# Fitting a minibinder to the CH-rich domain of yeast Upf1

This site poses a mixed chemical problem: a binder has to cover aromatic and aliphatic side chains while satisfying the hydrogen-bonding groups of a strand edge and its neighbouring loops. The target is the CH-rich domain of Upf1, the ATP-dependent helicase NAM7 of Saccharomyces cerevisiae.

Target sequence: SPSASDNSCAYCGIDSAKCVIKCNSCKKWFCNTKNGTSSSHIVNHLVLSHHNVVSLHPDSDLGDTVLECYNCGRKNVFLLGFVSAKSEAVVVLLCRIPCAQTKNANWDTDQWQPLIEDRQLLSWVAEQPTEEEKLKARLITPSQISKLEAKWRSN

Starting binder, 72 residues: QFEGLPLIGVTVLRPNSRGIRVNGTPILVVPEDITEEELEEIVEELEDEFEEEVLRAIRRAYRRWRRRRRRR

This is the structural model for those sequences.
Amino acid sequence: SPSASDNSCAYCGIDSAKCVIKCNSCKKWFCNTKNGTSSSHIVNHLVLSHHNVVSLHPDSDLGDTVLECYNCGRKNVFLLGFVSAKSEAVVVLLCRIPCAQTKNANWDTDQWQPLIEDRQLLSWVAEQPTEEEKLKARLITPSQISKLEAKWRSN
Amino acid sequence: QFEGLPLIGVTVLRPNSRGIRVNGTPILVVPEDITEEELEEIVEELEDEFEEEVLRAIRRAYRRWRRRRRRR
Repeated sequence: SPSASDNSCAYCGIDSAKCVIKCNSCKKWFCNTKNGTSSSHIVNHLVLSHHNVVSLHPDSDLGDTVLECYNCGRKNVFLLGFVSAKSEAVVVLLCRIPCAQTKNANWDTDQWQPLIEDRQLLSWVAEQPTEEEKLKARLITPSQISKLEAKWRSN
Repeated sequence: QFEGLPLIGVTVLRPNSRGIRVNGTPILVVPEDITEEELEEIVEELEDEFEEEVLRAIRRAYRRWRRRRRRR
């Protein structure tokens, strides 16, 4: 039952399935908005917590997917990016090092792009909330975020 | 850009160097109205790019995605 799980953003409460990302280390969810922060909430959490493995929401476009390198299975999202296969019907996630630096006849790794750009996940990975959703979100300051993260680290 | 396009995450289980199965994440990008026959044509194009295990996973992911859409 999903009613027992808290899939809402731990900073601001946004709960749209397309906008929230689970940190696999602490199991908390964070949205992909910069509301009150210089990085999106998910990226801000990952940086402050030193966590780096994420899953998508089951009801999101990509489904319940752990983001990981197709070639080696590395899950550190700060190292992940994507390329298109020769068949344009498939996009492949690859880590920047070593997999994107390895020449591969099937993929043009020169076109590799990171999943995290401008301190947020790419919008096709995790959508930005609508302005209506942002207006309903809890206001939170960087100081409050720092206190939350410190509390979570101490248990 | 991929906004507004159907995206289908594909989980592929492969042994690593220690024999432990790990996931990979190819993403299938297909038209919303694609038929199973059209998907098979794409899979045939992919046969020289991906292992058969991956191709089977793509077919399974498509069928699951299509069933979810039909249940609406």

All structures and binding changes here are computed predictions, unconfirmed by measurement.

At the start, the binder's second strand pairs with the backbone of target A89 and V91. Binder F2, L7 and I27 gather around target W124, while binder R14, P26, F50 and V54 surround target Y70. Every swap is in the binder, and each variant is built from and compared with the best design so far.

## The two strands and their neighbours

Problem: Should I prioritize F2K/I27E/L28F when choosing which binders to make?

Solution: No, predicted binding falls. Binder F2 and I27 normally lie against target W124 and its hydrophobic neighbours, while binder L28 only grazes the target. The variant cannot be placed reliably. Bringing charges onto an oily patch is a plausible cause, although no swap is tested alone.

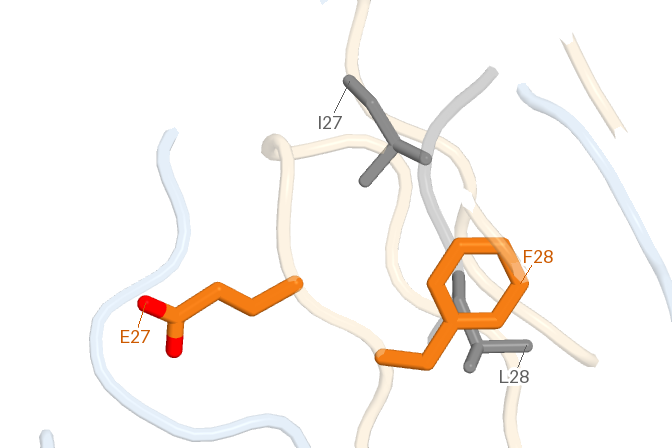
I27E and L28F, with the old binder laid onto the new pose, old side chains gray and new ones orange; target residues, blue in other close-ups, are too distant to draw. Only one of the repeated predictions is pictured each time, with dashes for its possible hydrogen bonds; the text follows the consensus of the predictions, so the two can differ.

Problem: What's the verdict on T11N?

Solution: Favourable: predicted binding improves greatly, and the swap is carried forward. Neither threonine nor asparagine at this first-strand position holds a steady target contact, so direct contacts do not explain the gain. Hydrogen bonds appear elsewhere, from binder N16 to the backbone of target N71 and from binder T25 to target T65, suggesting that the strands settle differently.

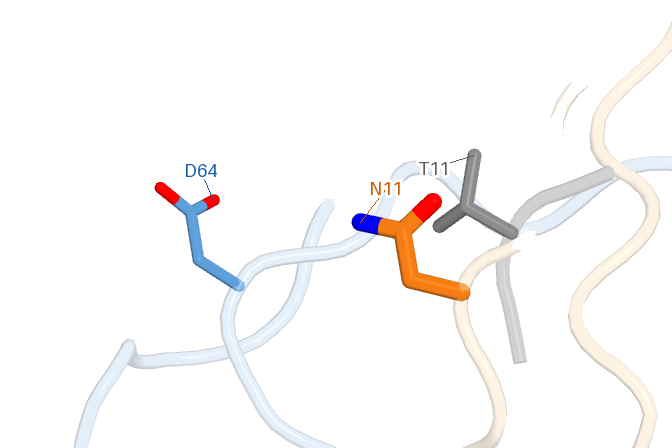
T11N, shown with target D64.

Problem: Which binds more strongly, S17P/N23T/P26V or the best design so far?

Solution: The best design so far is predicted to bind more strongly. In the binder's loop, P17 gains contact with target N71 and C72. Binder T23 hydrogen-bonds to target E68, as the backbone of N23 does before the swap, and binder V26 stays against target Y70. However, the recently gained bonds from binder N16 and T25 disappear, which may outweigh the new packing.

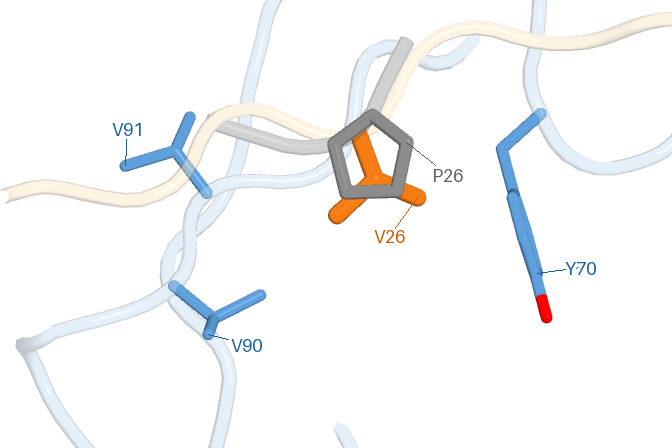
P26V, shown with target Y70, V90 and V91.

Problem: Weaker or stronger: the binder with G24V?

Solution: Much weaker, by prediction. Binder G24, in the second strand, makes a backbone hydrogen bond to target E68. Valine instead leans on target Y70, while binder R14 loses its packing on that ring and binder N16 loses its bond to target N71. Glycine may allow a close approach or backbone shape that branched valine cannot.

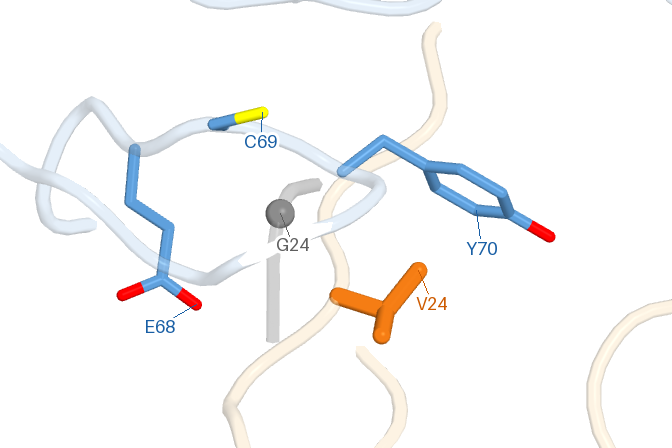
G24V, shown with target E68, C69 and Y70.

Problem: Could you tell me whether F2M/G24E/E45N is likely to hurt the interaction?

Solution: Yes, it is expected to hurt badly, and no dependable bound arrangement emerges. The swaps remove the binder ring covering target F82, V91 and W124, put an acid near target E68, and alter a helix residue that only brushes target S87. Losing the glycine is a reasonable suspect, given G24V, but the effects cannot be separated.

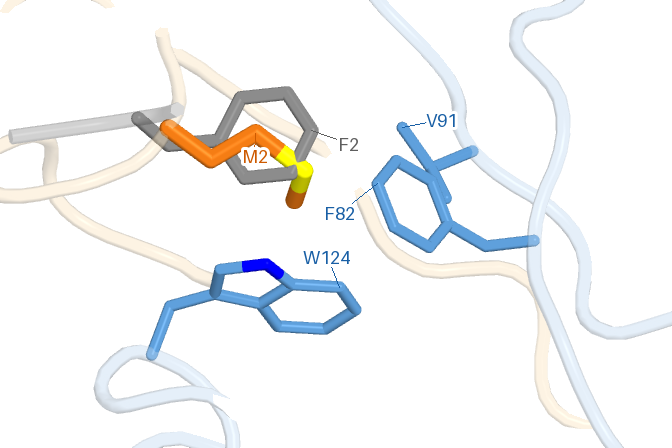
F2M, shown with target F82, V91 and W124.

Problem: Does T25H/P26W/I27V make the association less stable?

Solution: Yes, the modelled association is far less stable. Before the swaps, binder T25 hydrogen-bonds to target T65, binder P26 meets target Y70, and binder I27 rests on target L62 and W124. The variant's position is too uncertain to assign contacts. Two bulky rings and a shortened side chain may spoil the fit of this central strand.

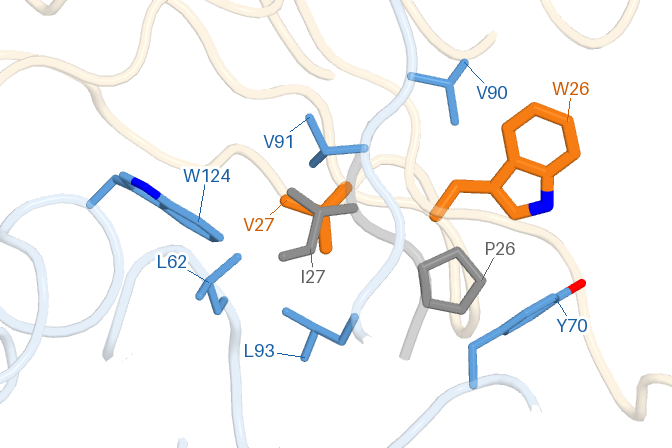
I27V and P26W, shown with target L62, Y70, V90, V91, L93 and W124.

Problem: Should R14H/S17P/P26V be a priority for making?

Solution: Yes, predicted binding rises, and all three swaps are kept. Binder H14 preserves arginine's packing on target Y70 and its bond to that residue's backbone, and adds a hydrogen bond to the tyrosine side chain. Binder V26, a good strand former, reaches target V92 as well as Y70, while binder P17 skims target N71. Binder N11 now engages target V66.

The earlier S17P/N23T/P26V variant shares two of these swaps, so the difference lies in gaining H14, keeping N23, or both.

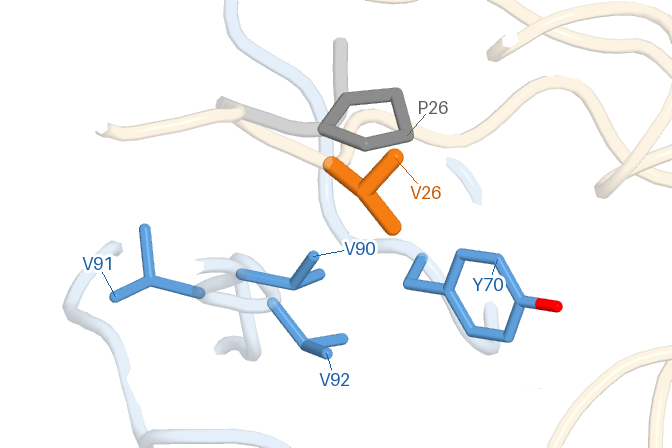
P26V, shown with target Y70, V90, V91 and V92.

Problem: What's the verdict on G24Y/I27F?

Solution: Unfavourable, with much weaker predicted binding. Where glycine now makes only glancing contact, binder Y24 spreads over target Y70 through G73. Binder F27 keeps isoleucine's partners and adds target T65 and L93. Yet binder N11 loses its hydrogen bonds to target V66 and E68. The rings may gain their extra contact by displacing well-matched polar groups.

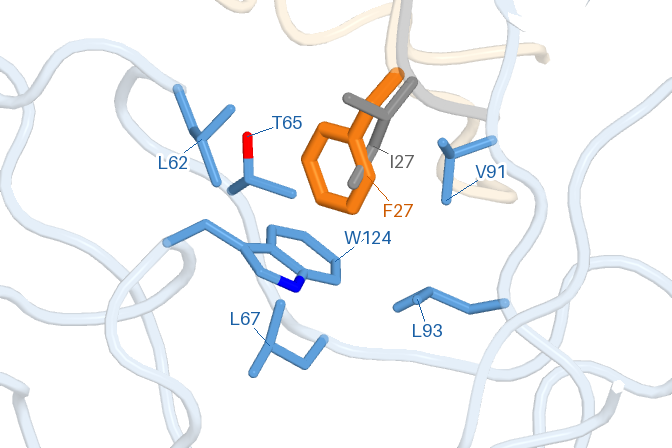
I27F, shown with target L62, T65, L67, V91, L93 and W124.

## The helices, loops and adjoining strands

Problem: How does F2Y/E49L rank against the best design so far?

Solution: They look equivalent in the prediction, and the swaps are not kept. Binder Y2 retains phenylalanine's packing and adds a hydrogen bond to target S84. In the first helix, binder L49 gives up glutamate's bonds to target K86 and W107 and lies against target S87 and N106. Gains and losses may cancel, or both may be small.

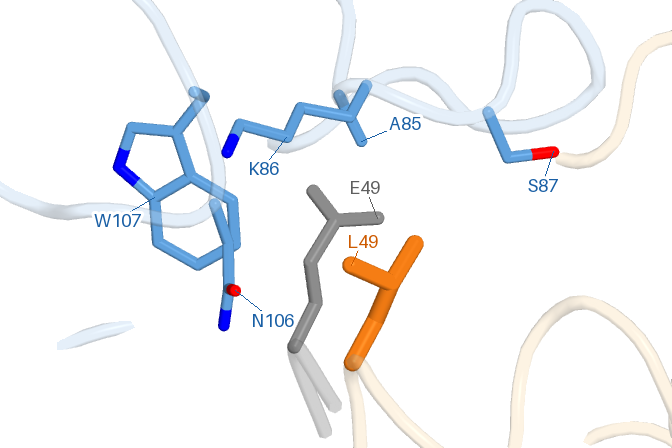
E49L, shown with target A85, K86, S87, N106 and W107.

Problem: Is the binder weaker or stronger with N23T/E32P/R70A?

Solution: Probably weaker, according to the prediction. Binder T23 sits against target E68, which asparagine hardly reaches, while binder positions 32 and 70 have no lasting target contact before or after. The side-chain bond between binder H14 and target Y70 is lost, but the contacts do not reveal which swap is responsible.

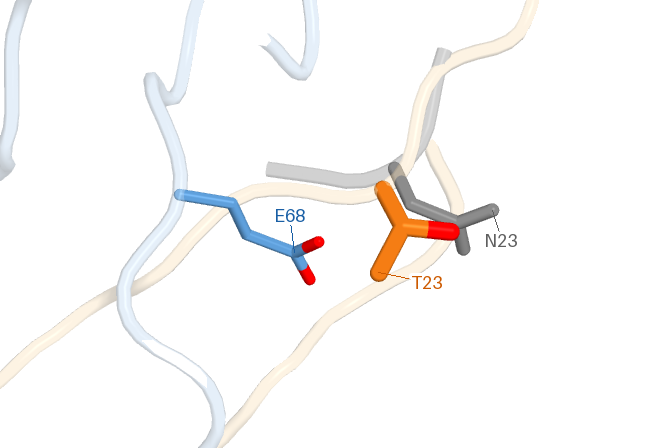
N23T, shown with target E68.

Problem: Could you let me know whether L7Y/N11Q is likely to harm binding?

Solution: Yes, the predicted harm is large. Binder Y7 keeps leucine's contacts with target L62 and W124 and adds target D61. Binder Q11 still bonds to target E68 but lacks asparagine's bond to the backbone of target V66. Binder T25 also loses backbone pairing with target E68 and L93. Glutamine's extra length or tyrosine's bulk could be shifting the strands.

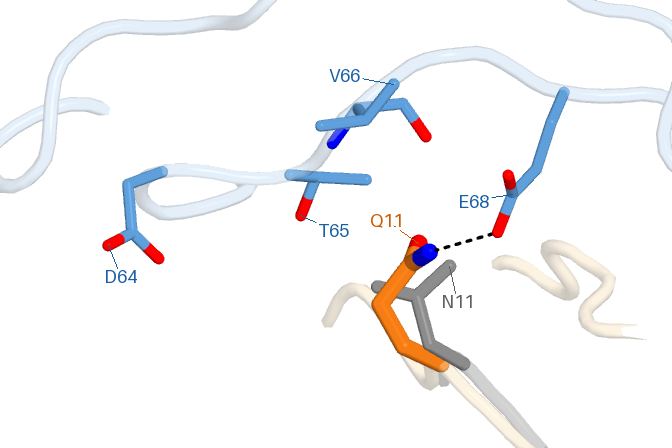
N11Q, shown with target D64, T65, V66 and E68.

Problem: Does V22F/I42A/L46I destabilize the complex?

Solution: Yes, computed stability drops sharply. In the first helix, binder A42 scarcely reaches target A89, which isoleucine covers, while binder I46 keeps leucine's partners. In the second strand, binder F22 meets target C72 and G73 in place of N71 and C72, and binder H14 and N16 each lose a hydrogen bond. Both looser helix packing and crowding by the ring may contribute.

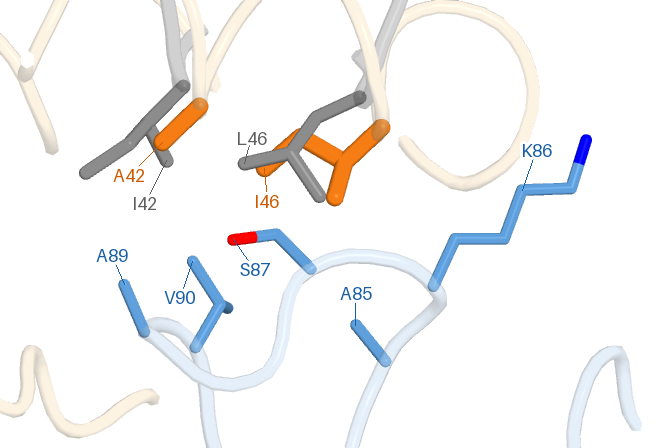
L46I and I42A, shown with target A85, K86, S87, A89 and V90.

Problem: Should I prioritize G9W/V10L/G24F?

Solution: No, predicted binding falls steeply. Binder G9 and V10 lightly touch the target around T65, and binder G24 does so around target C69. With the larger side chains, no reliable placement is found. Light contact need not mean spare room, since glycine often sits where little else fits.

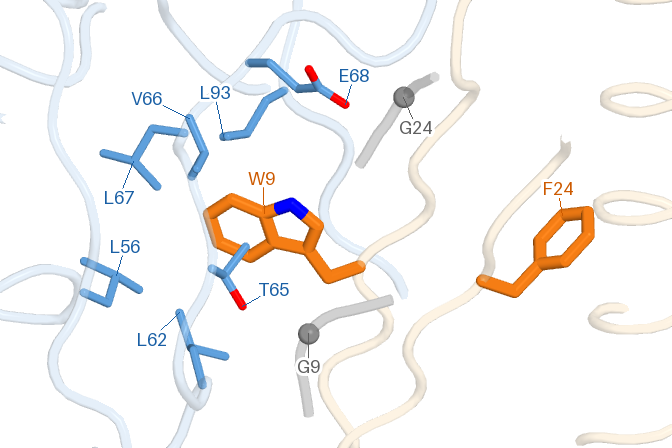
G9W and G24F, shown with target L56, L62, T65, V66, L67, E68 and L93.

Problem: What's the verdict on I42L/E51P?

Solution: Mildly favourable: predicted binding improves slightly, and both swaps are carried forward. Binder L42 keeps isoleucine's contact with target A89 and extends to target V90. Binder P51 brushes target Y70, where glutamate has no steady contact, and binder Q1 settles on target W124. Leucine's different branching may fit better, or proline may steady the loop between the helices.

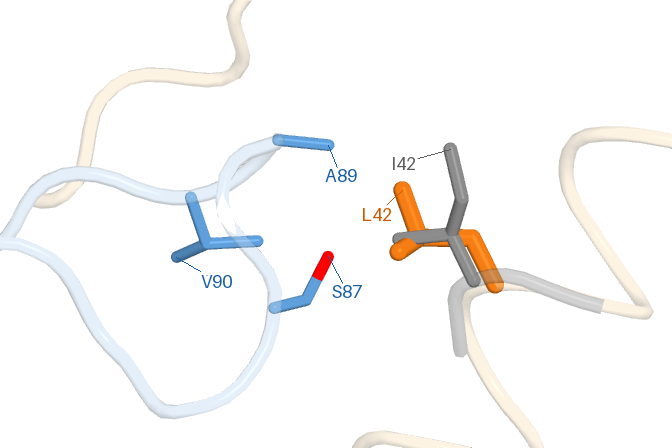
I42L, shown with target S87, A89 and V90.

## Along the target loop from L62 to G73

Problem: Rank G24S against the best design so far: which binds more strongly?

Solution: The best design so far has the stronger predicted binding. Serine presses on target Y70, which glycine only grazes, and binder T25 loses its packing on target E68 and its backbone pairing with target L93. That even a small side chain carries a cost supports the inference that this position needs glycine's size or flexibility.

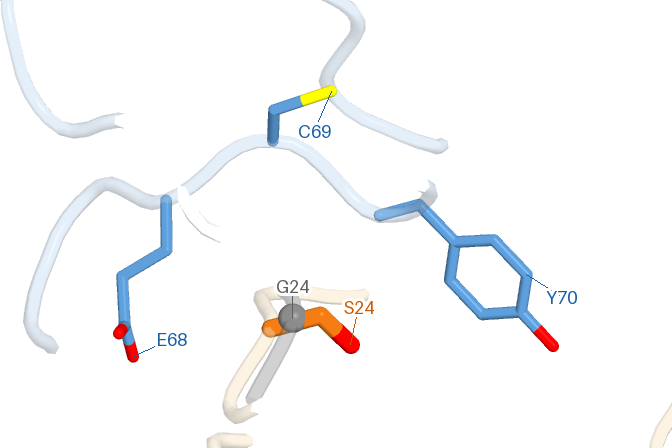
G24S, shown with target E68, C69 and Y70.

Problem: Weaker or stronger: the binder with N23T/E38D?

Solution: Neither; predicted binding is about the same, and the swaps are left behind. Binder T23 again makes closer contact with target E68, while binder position 38 has no steady target contact with either acid. Threonine therefore seems tolerable here, and the earlier losses in variants containing it cannot simply be assigned to N23T.

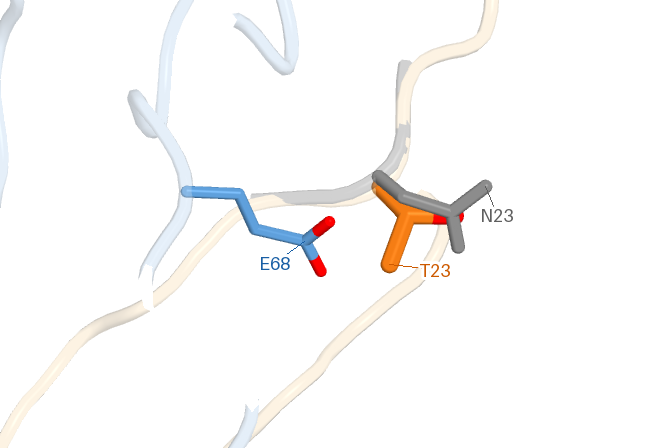
N23T, shown with target E68.

Problem: Could you tell me whether G9W is likely to hurt the interaction?

Solution: Yes, it is predicted to hurt greatly. Unlike the lightly touching glycine, tryptophan reaches from the first strand to target L56, L62, L67 and W124. Meanwhile, binder L7 loses target L62 and W124, and binder Q1 also leaves that target tryptophan. The new ring appears to compete for a surface the binder already covers.

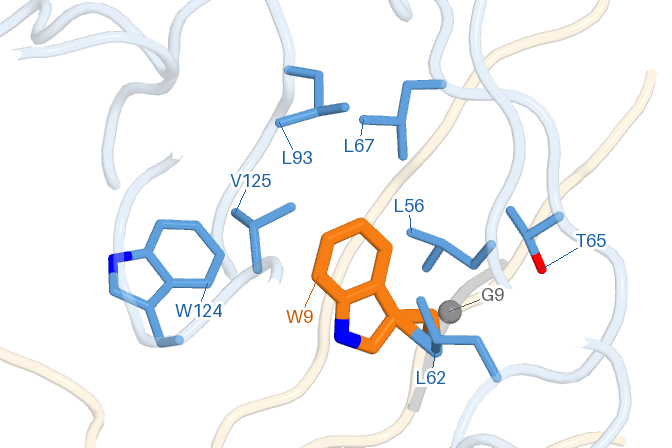
G9W, shown with target L56, L62, T65, L67, L93, W124 and V125.

## The whole interface

The best design overall carries T11N/R14H/S17P/P26V/I42L/E51P. Its predicted binding is far better than that of the starting design, and its interface is modelled with confidence.

Final sequence: QFEGLPLIGVNVLHPNPRGIRVNGTVILVVPEDITEEELEELVEELEDEFPEEVLRAIRRAYRRWRRRRRRR

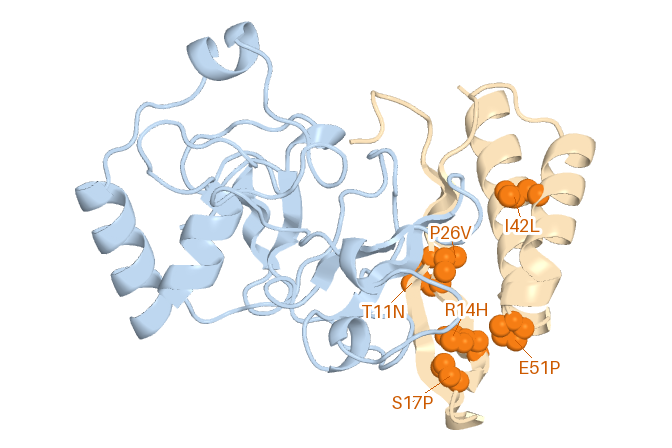
The final complex, with the target pale blue, the binder pale orange and the side chains that differ from the start as orange spheres.

The predictions favor a binder whose second strand pairs closely with the target backbone: binder T25 with target E68 and L93, binder I27 with target V91, and binder V29 with target A89. Around target W124, they favor an aromatic ring at binder position 2 and medium aliphatic side chains at 7 and 27. Binder V26, F50 and V54 provide hydrophobic cover for target Y70, while binder L42 and L46 cover target V90.

Among the binder's polar residues, asparagine at 11 has the clearest support, and in the final model it bonds to target V66 and E68. Binder H14 and N16 supply hydrogen bonds to target Y70 and N71, although H14, like the other swaps kept after T11N, is supported only as part of a combination.

The predictions favor keeping glycine at binder position 24 and avoiding bulk at 9. With less certainty, because these swaps come in groups, they also argue against charges at 2 and 27, large rings along the second strand, and a very small side chain at 42. Added packing tends to be a poor trade when it costs the hydrogen bonds that align the strands with the target.